Mutations in a nanobody designed against a Spirochaetaceae 8-oxo-dGTP diphosphatase

A phenylalanine on a β-strand sits in the middle of the site examined here, on an 8-oxo-dGTP diphosphatase from Spirochaetaceae. An asparagine and a lysine precede it, and nonpolar residues follow. The binder is a 113-residue nanobody. All structures and changes in binding are computational predictions, with no measurement to confirm them.

Target sequence: MPKSVAGIIKKDQKFLLGKRKPGGSIGGKWEFPGGKVESKESLEDALKREFLEELDVEIEVNKFIVMKDFSTNGHKFKLYAFYIDLKSDNIKYNEHDKFDYFTIDEIKKLGDNFADSDKLLLEHL

Starting binder sequence: QVQLQESGGGLVQPGGSLRLSCAASGTSIRTDTVGWYRQAPGKERELVASINPYGQTVYAESVEGRFTISRDNVKNTLYLQMNSLKPEDTAMYYCRDYDARSWGQGTQVTVSS

In silico complex, binder last:
Amino acid sequence: MPKSVAGIIKKDQKFLLGKRKPGGSIGGKWEFPGGKVESKESLEDALKREFLEELDVEIEVNKFIVMKDFSTNGHKFKLYAFYIDLKSDNIKYNEHDKFDYFTIDEIKKLGDNFADSDKLLLEHL
Amino acid sequence: QVQLQESGGGLVQPGGSLRLSCAASGTSIRTDTVGWYRQAPGKERELVASINPYGQTVYAESVEGRFTISRDNVKNTLYLQMNSLKPEDTAMYYCRDYDARSWGQGTQVTVSS
């Protein structure tokens, strides 16, 4: 079963989202940054690698929140969410056009502009 | 006052087993995310296993299949069953309750011939 990780950064009741660059199946959607777990890689290491690759930033992984099963078009994966902290405010935009902090209500108003699998995480935040 | 007390560490031969316990007081772990960390000399503390309020678990890749995290909500105690121990598992093991923002003092596990 493929596994994916999502890094949840919370400040003052708001959550960090990144808007994916145009193109591909999820282009232009907002998401909690993260990605697919690679072979022989722990969930924490996957989070650290993805944030280095996508934001060029080191992180501290704090708390396992929840795992949710997600399925679309016959493709299934397990999504693992963790609270994390960025170790620096100096981030790069390697895979995203924007980063911003949203309240839960603002995230819900994104509708189809928010990644489908990440919607499953909102009730646990 | 939240307190976490680890026990069950010790000296064991490779291939052996140990069961660590973490008795919690001043908080109930039933609704908390709790876990085990370890730190070997000269290395950073790393997550070994964690369990959330829903009973879902995560494990470090190096221990998956060998270690099992569990808890007893009646005894308010977190466990780590460690099987097929290797010298690389030698470390100080710490209990953590994330929601109580608390750490235990640690229990030493030494795997040596």

Numbering is sequential along each chain, not by an antibody scheme. The central phenylalanine is target F64, and the binder initially meets the surrounding surface mainly through its three variable loops, CDR1 to CDR3. Each variant is made from and compared with the parent sequence, meaning the best design up to that point.

(1) T33->G/N52->R/Y98->M alters all three loops. Binder T33 rests against target K63, N52 touches target F64 and hydrogen-bonds to the I65 backbone, and Y98 lies against target N62 and K63. The binder bearing these mutations is predicted to stick far less well than the parent sequence, which is retained. No reliable binding geometry emerges, and the loss cannot be assigned to any one mutation.

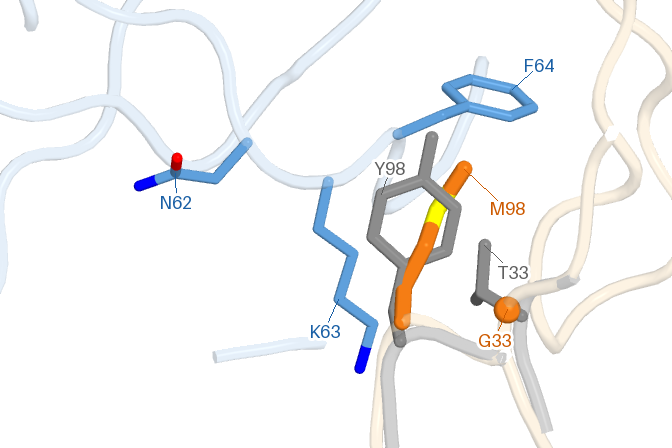
Y98->M and T33->G overlaid on the parent pose near target N62, K63 and F64, with old side chains gray, new ones orange and target residues blue. In every panel, a dashed line is a polar contact in that particular model; only those that persist from model to model count as bonds in the text.

(2) N52->D replaces the CDR2 amide that bonds to the backbone of target I65 with a similarly shaped carboxylate. Predicted binding deteriorates sharply, and the binder's placement becomes uncertain. An aspartate side chain cannot donate a hydrogen bond, and its charge is probably costly to bury beside target F64.

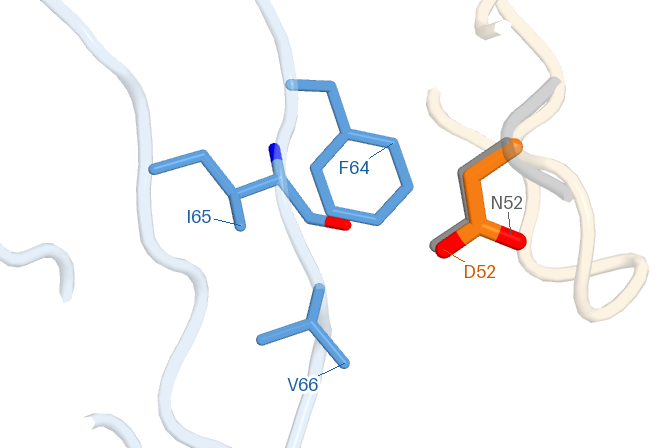
N52->D overlaid on the parent pose, with target F64, I65 and V66.

(3) D99->L puts a nonpolar side chain where CDR3 forms a salt bridge with target K63. In the model, this variant looks like a much worse binder than the parent sequence. It finds no dependable orientation, plausibly because leucine offers the lysine no countercharge.

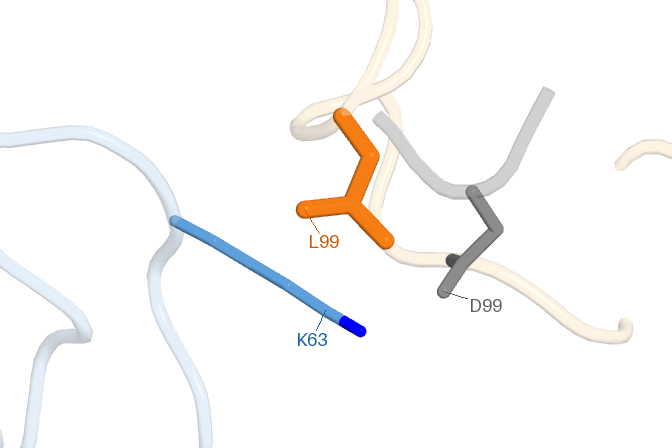
D99->L overlaid on the parent pose, with target K63.

(4) D99->W exchanges the same partner of target K63 for a large aromatic residue. The computed interface is far poorer than that of the parent sequence, with no well-defined complex. Although aromatic rings can interact favorably with lysine, tryptophan apparently cannot stand in for the salt bridge here.

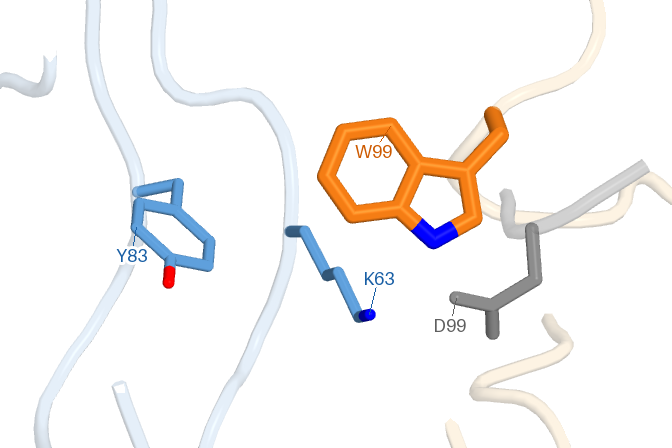
D99->W overlaid on the parent pose, with target K63 and Y83.

(5) N52->L/Y54->V/Y98->T changes two CDR2 residues and one in CDR3. Binder N52 bonds to the target I65 backbone, Y54 lies against target V66 and hydrogen-bonds to H124, and Y98 meets target N62 and K63. With these mutations, the binder is expected to grip much more weakly. Its contacts are unresolved; leucine's inability to make the asparagine's hydrogen bond is one possible cause.

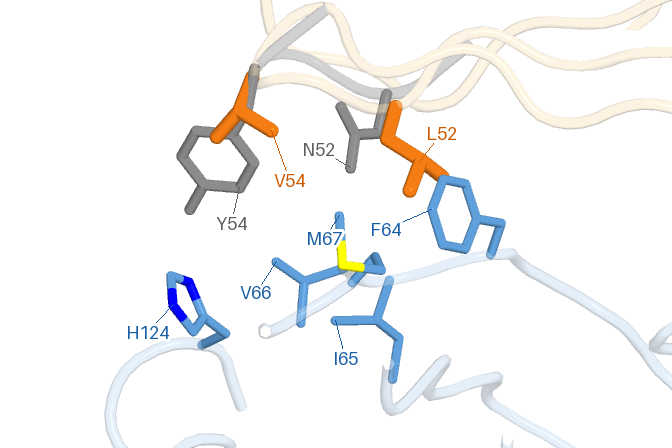
N52->L and Y54->V overlaid on the parent pose, with target F64 to M67 and H124.

(6) Q56->M/V58->Y/Y98->T combines two CDR2 mutations with one beside target N62 and K63. Binder Q56 touches target F64 and M67 and bonds to the M67 backbone, while V58 sits among target L43, F64, Y80 and F82. Once these mutations are made, the modelled interaction is severely undermined. The geometry is uncertain, but a lost hydrogen bond and crowding by tyrosine could both contribute.

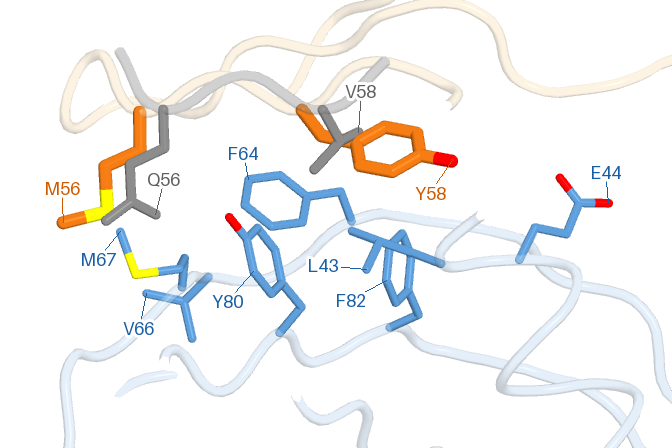
V58->Y and Q56->M, with target residues including L43, F64, M67, Y80 and F82.

(7) Y54->R/R96->G/Y98->L replaces the tyrosines facing target V66 and H124 and target N62 and K63, along with a CDR3 arginine that grazes target N62. This binder is predicted to adhere far more weakly than the parent sequence. It cannot be placed with confidence, and the effects of removing two rings and introducing a flexible glycine are not separable.

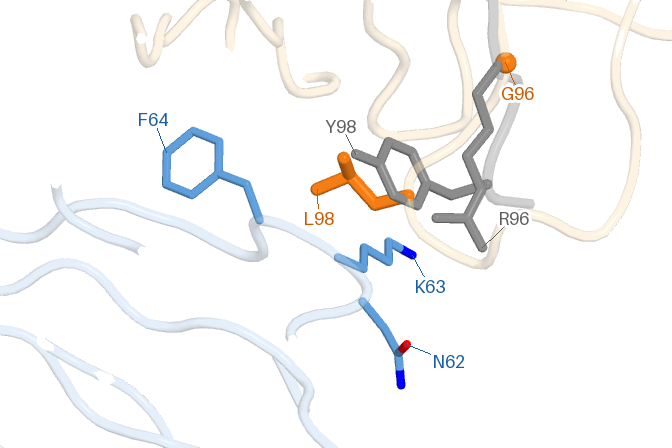
Y98->L and R96->G overlaid on the parent pose, with target N62, K63 and F64.

(8) Y54->D substitutes a short acid for the ring that contacts target V66 and hydrogen-bonds to H124. Computed binding deteriorates, and the aspartate only brushes target H124. Lost contacts may contribute, but so may a negative charge near the target's nonpolar I65 and V66.

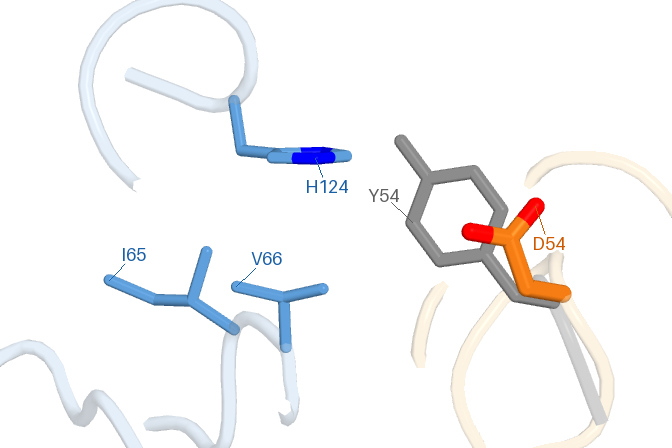
Y54->D, with target I65, V66 and H124.

(9) S50->D/Y54->Q/D99->E changes a CDR2 serine at the margin of target F64, the tyrosine beside target V66 and H124, and the acid paired with target K63. The variant looks like a far worse binder in the prediction, so the starting design remains the parent sequence. No clear arrangement is found. A charge beside the phenylalanine or a mispositioned salt bridge might be responsible, but neither is tested alone.

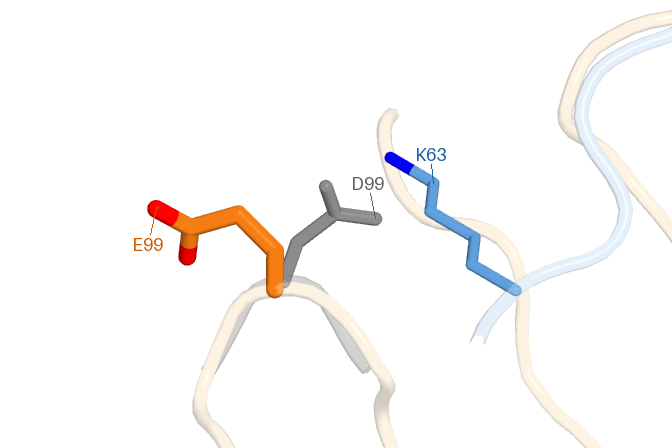
D99->E overlaid on the parent pose, with target K63.

(10) Y98->F removes the hydroxyl from the CDR3 ring lying against target N62 and K63. The predicted interface is better than that of the parent sequence, and the mutation is carried forward. Binder F98 touches the same two residues, so the contacts do not explain the gain, although the hydroxyl appears dispensable.

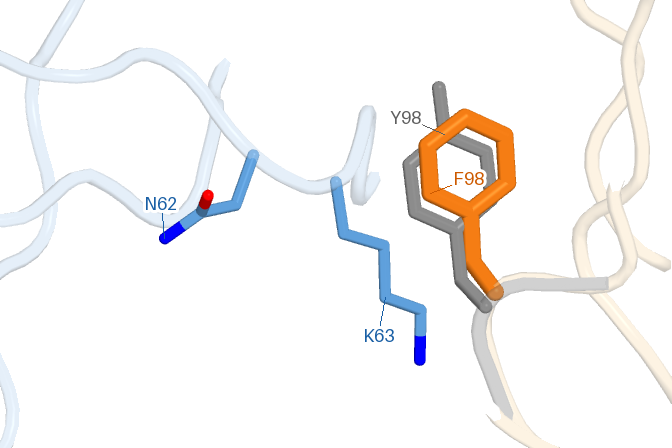
Y98->F, with target N62 and K63.

(11) V58->I adds one carbon to a side chain that, in the current parent sequence, contacts target L43, F64 and Y80. With this mutation, the binder is predicted to grip better, and I58 joins F98 in the parent sequence. Isoleucine also reaches target F82, as valine does in the starting model, and binder T33 gains a hydrogen bond to the target F64 backbone. Fuller occupation of the hydrophobic patch is a likely explanation.

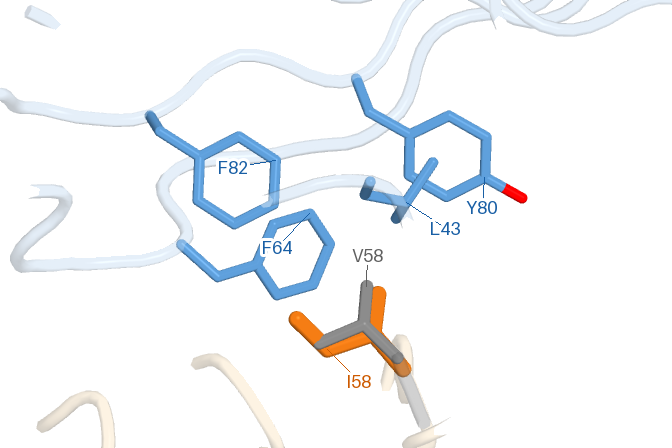
V58->I, with target L43, F64, Y80 and F82.

(12) R96->S shortens and neutralizes the CDR3 residue that lightly touches target N62. Once it is made, the computed interaction is greatly weakened and has no trustworthy geometry. So marginal a contact does not account for the loss; the arginine may instead support the shape of the loop.

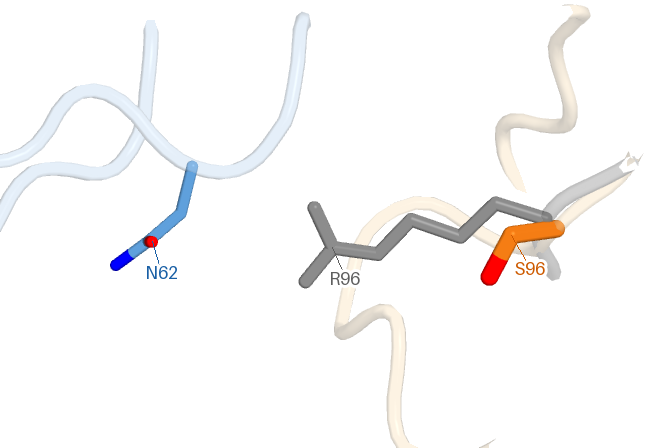
R96->S overlaid on the parent pose, with target N62.

(13) N52->D/Y54->Q/Q56->M alters three CDR2 residues that hydrogen-bond, respectively, to the target's I65 backbone, H124 and M67 backbone. The binder bearing them is expected to hold the target far less well than the parent sequence. Its placement is indeterminate. N52->D, already damaging alone in variant 2, may be sufficient cause.

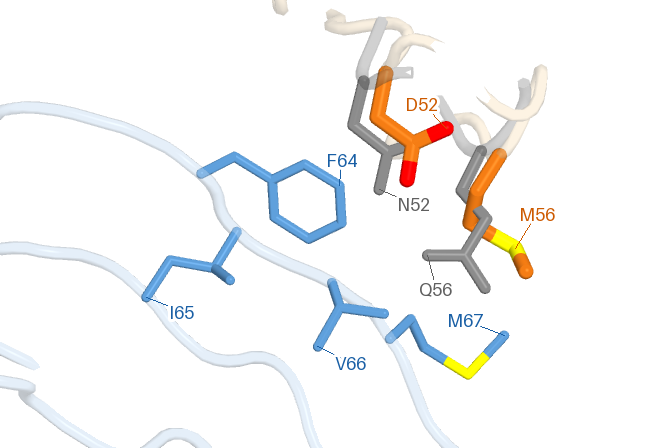
N52->D and Q56->M, with target F64, I65, V66 and M67.

(14) Q56->K puts a charged amine in place of the amide that lies against target F64 and bonds to the M67 backbone. Predicted binding falls steeply, leaving no credible model of the complex. Lysine can donate hydrogen bonds but cannot accept them, and it probably fails to reproduce the amide's fit to the backbone.

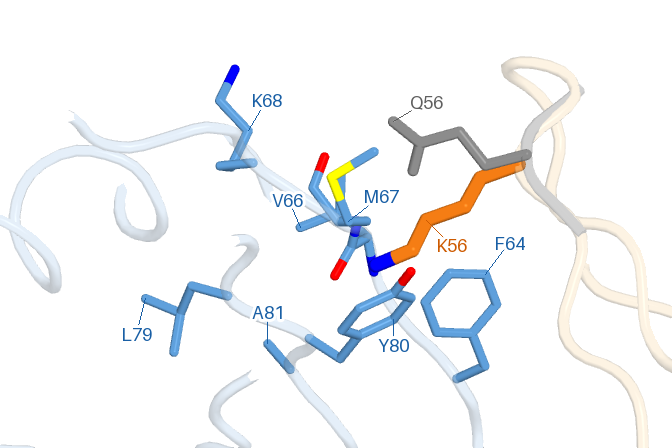
Q56->K overlaid on the parent pose, with target residues including F64, M67, K68 and Y80.

(15) N52->R, now made alone, installs a long cationic side chain where asparagine touches target F64 and bonds to the I65 backbone. The modelled variant looks like a much poorer binder than the parent sequence and lacks a settled orientation. Together with variant 2, this suggests that the position calls for a compact, neutral amide.

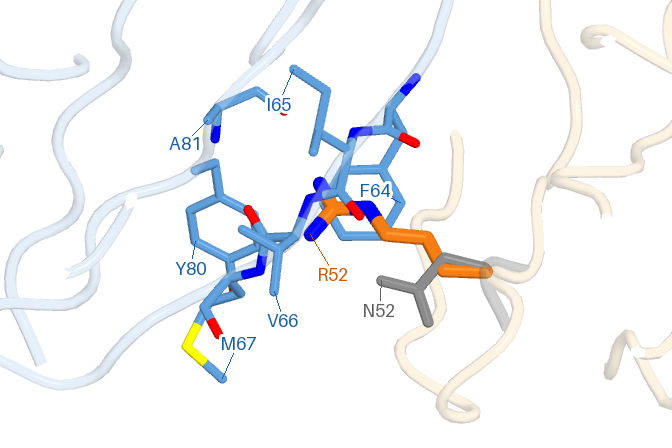
N52->R overlaid on the parent pose, with target F64 to M67, Y80 and A81.

(16) I58->Y introduces an aromatic ring where isoleucine nestles against target L43, F64, Y80 and F82. The interface is predicted to be far worse than that of the parent sequence. The new contacts are uncertain, but a patch that accommodates valine and isoleucine probably lacks room for tyrosine.

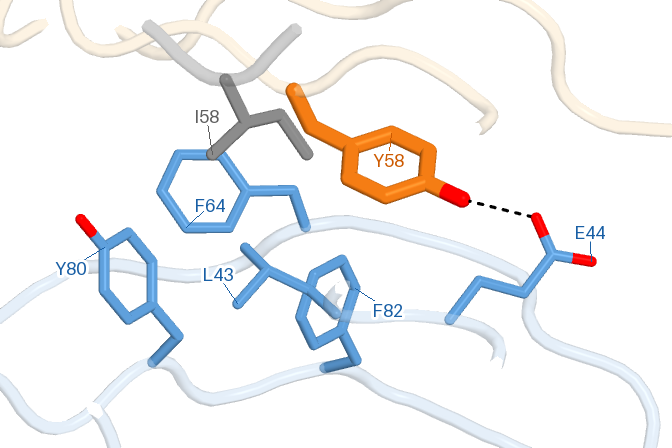
I58->Y, with target L43, E44, F64, Y80 and F82.

(17) Q56->M, on its own, swaps the amide bonded to the target M67 backbone for a nonpolar side chain of similar length. With it, the binder's predicted grip is much weaker. Methionine lies against target F64, V66 and M67, yet the backbone hydrogen bond disappears, as does that between binder T33 and target F64. Extra nonpolar contact apparently cannot compensate for these bonds.

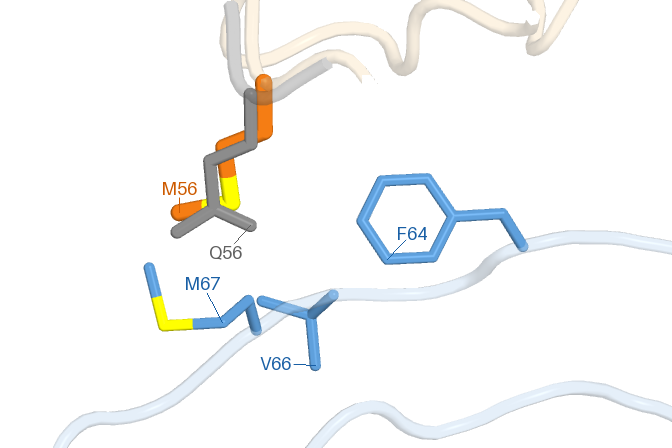
Q56->M, with target F64, V66 and M67.

(18) Y54->K/A100->T/R101->N changes the tyrosine at target V66 and H124 and two CDR3 residues with no persistent target contact. Once these mutations are made, the predicted interaction is badly undermined, and the binder has no assured position. Lysine may be unfavorable near target K68, or CDR3 may change shape; the variant does not distinguish these possibilities.

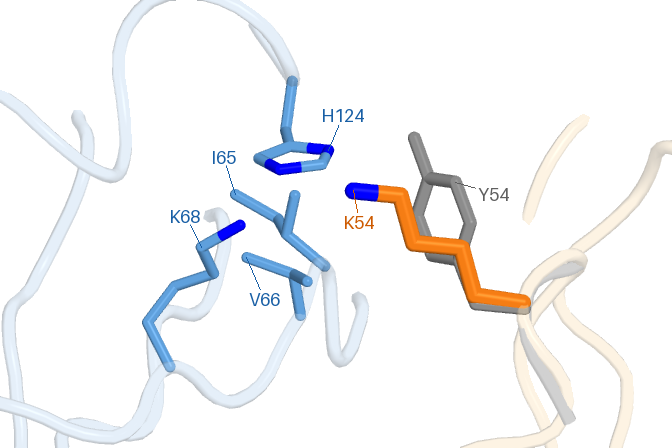
Y54->K overlaid on the parent pose, with target I65, V66, K68 and H124.

(19) S50->L/Y54->V/F98->Q replaces the serine that skims target F64, the tyrosine at target V66 and H124, and the ring against target N62 and K63. This binder is predicted to stick better than the parent sequence, and all three mutations are kept. Binder L50 still only skims target F64, and V54 makes no consistent contact, but Q98 lies against target K63 and hydrogen-bonds to the F64 backbone. Binder T33 and D99 gain packing against target F64 and K63, respectively. The new backbone bond is a plausible contributor, although no mutation is isolated. The contacts of Y54 appear dispensable in this setting, so the loss in variant 8 may partly reflect the added charge.

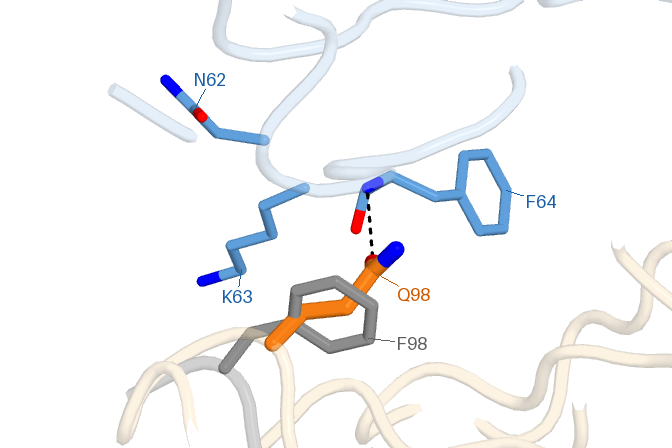
F98->Q, with target N62, K63 and F64.

The best design overall is variant 19, which differs from the start by S50->L/Y54->V/V58->I/Y98->Q. Its predicted binding is far better than that of the starting design, and its interface is modelled with confidence.

Final binder sequence: QVQLQESGGGLVQPGGSLRLSCAASGTSIRTDTVGWYRQAPGKERELVALINPVGQTIYAESVEGRFTISRDNVKNTLYLQMNSLKPEDTAMYYCRDQDARSWGQGTQVTVSS

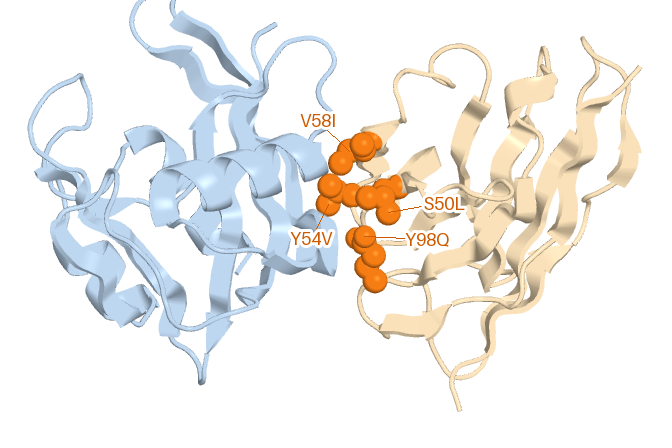
The whole final complex, with the target pale blue, the binder pale orange and side chains that differ from the start as orange spheres.

The predictions favor a binder that surrounds target F64 while hydrogen-bonding to the backbone of its strand. Binder N52 and Q56 supply neutral amides for the backbone of target I65 and M67, and binder T33 and Q98 bond to that of target F64. Two further positions anchor the interface: binder 58 favors a branched aliphatic residue, preferably isoleucine, against target L43, F64, Y80 and F82, and binder 99 favors aspartate opposite target K63.

Other binder positions allow more latitude. Position 98 accepts phenylalanine, or glutamine in combination with L50 and V54, those three being supported only as a set. The predictions argue against charged or nonpolar replacements for the amides at 52 and 56, tyrosine at 58, nonpolar residues at 99, aspartate at 54, and removal of R96 despite its slight contact. Added hydrophobic contact is favored where it fits and leaves the backbone hydrogen bonds and the salt bridge intact.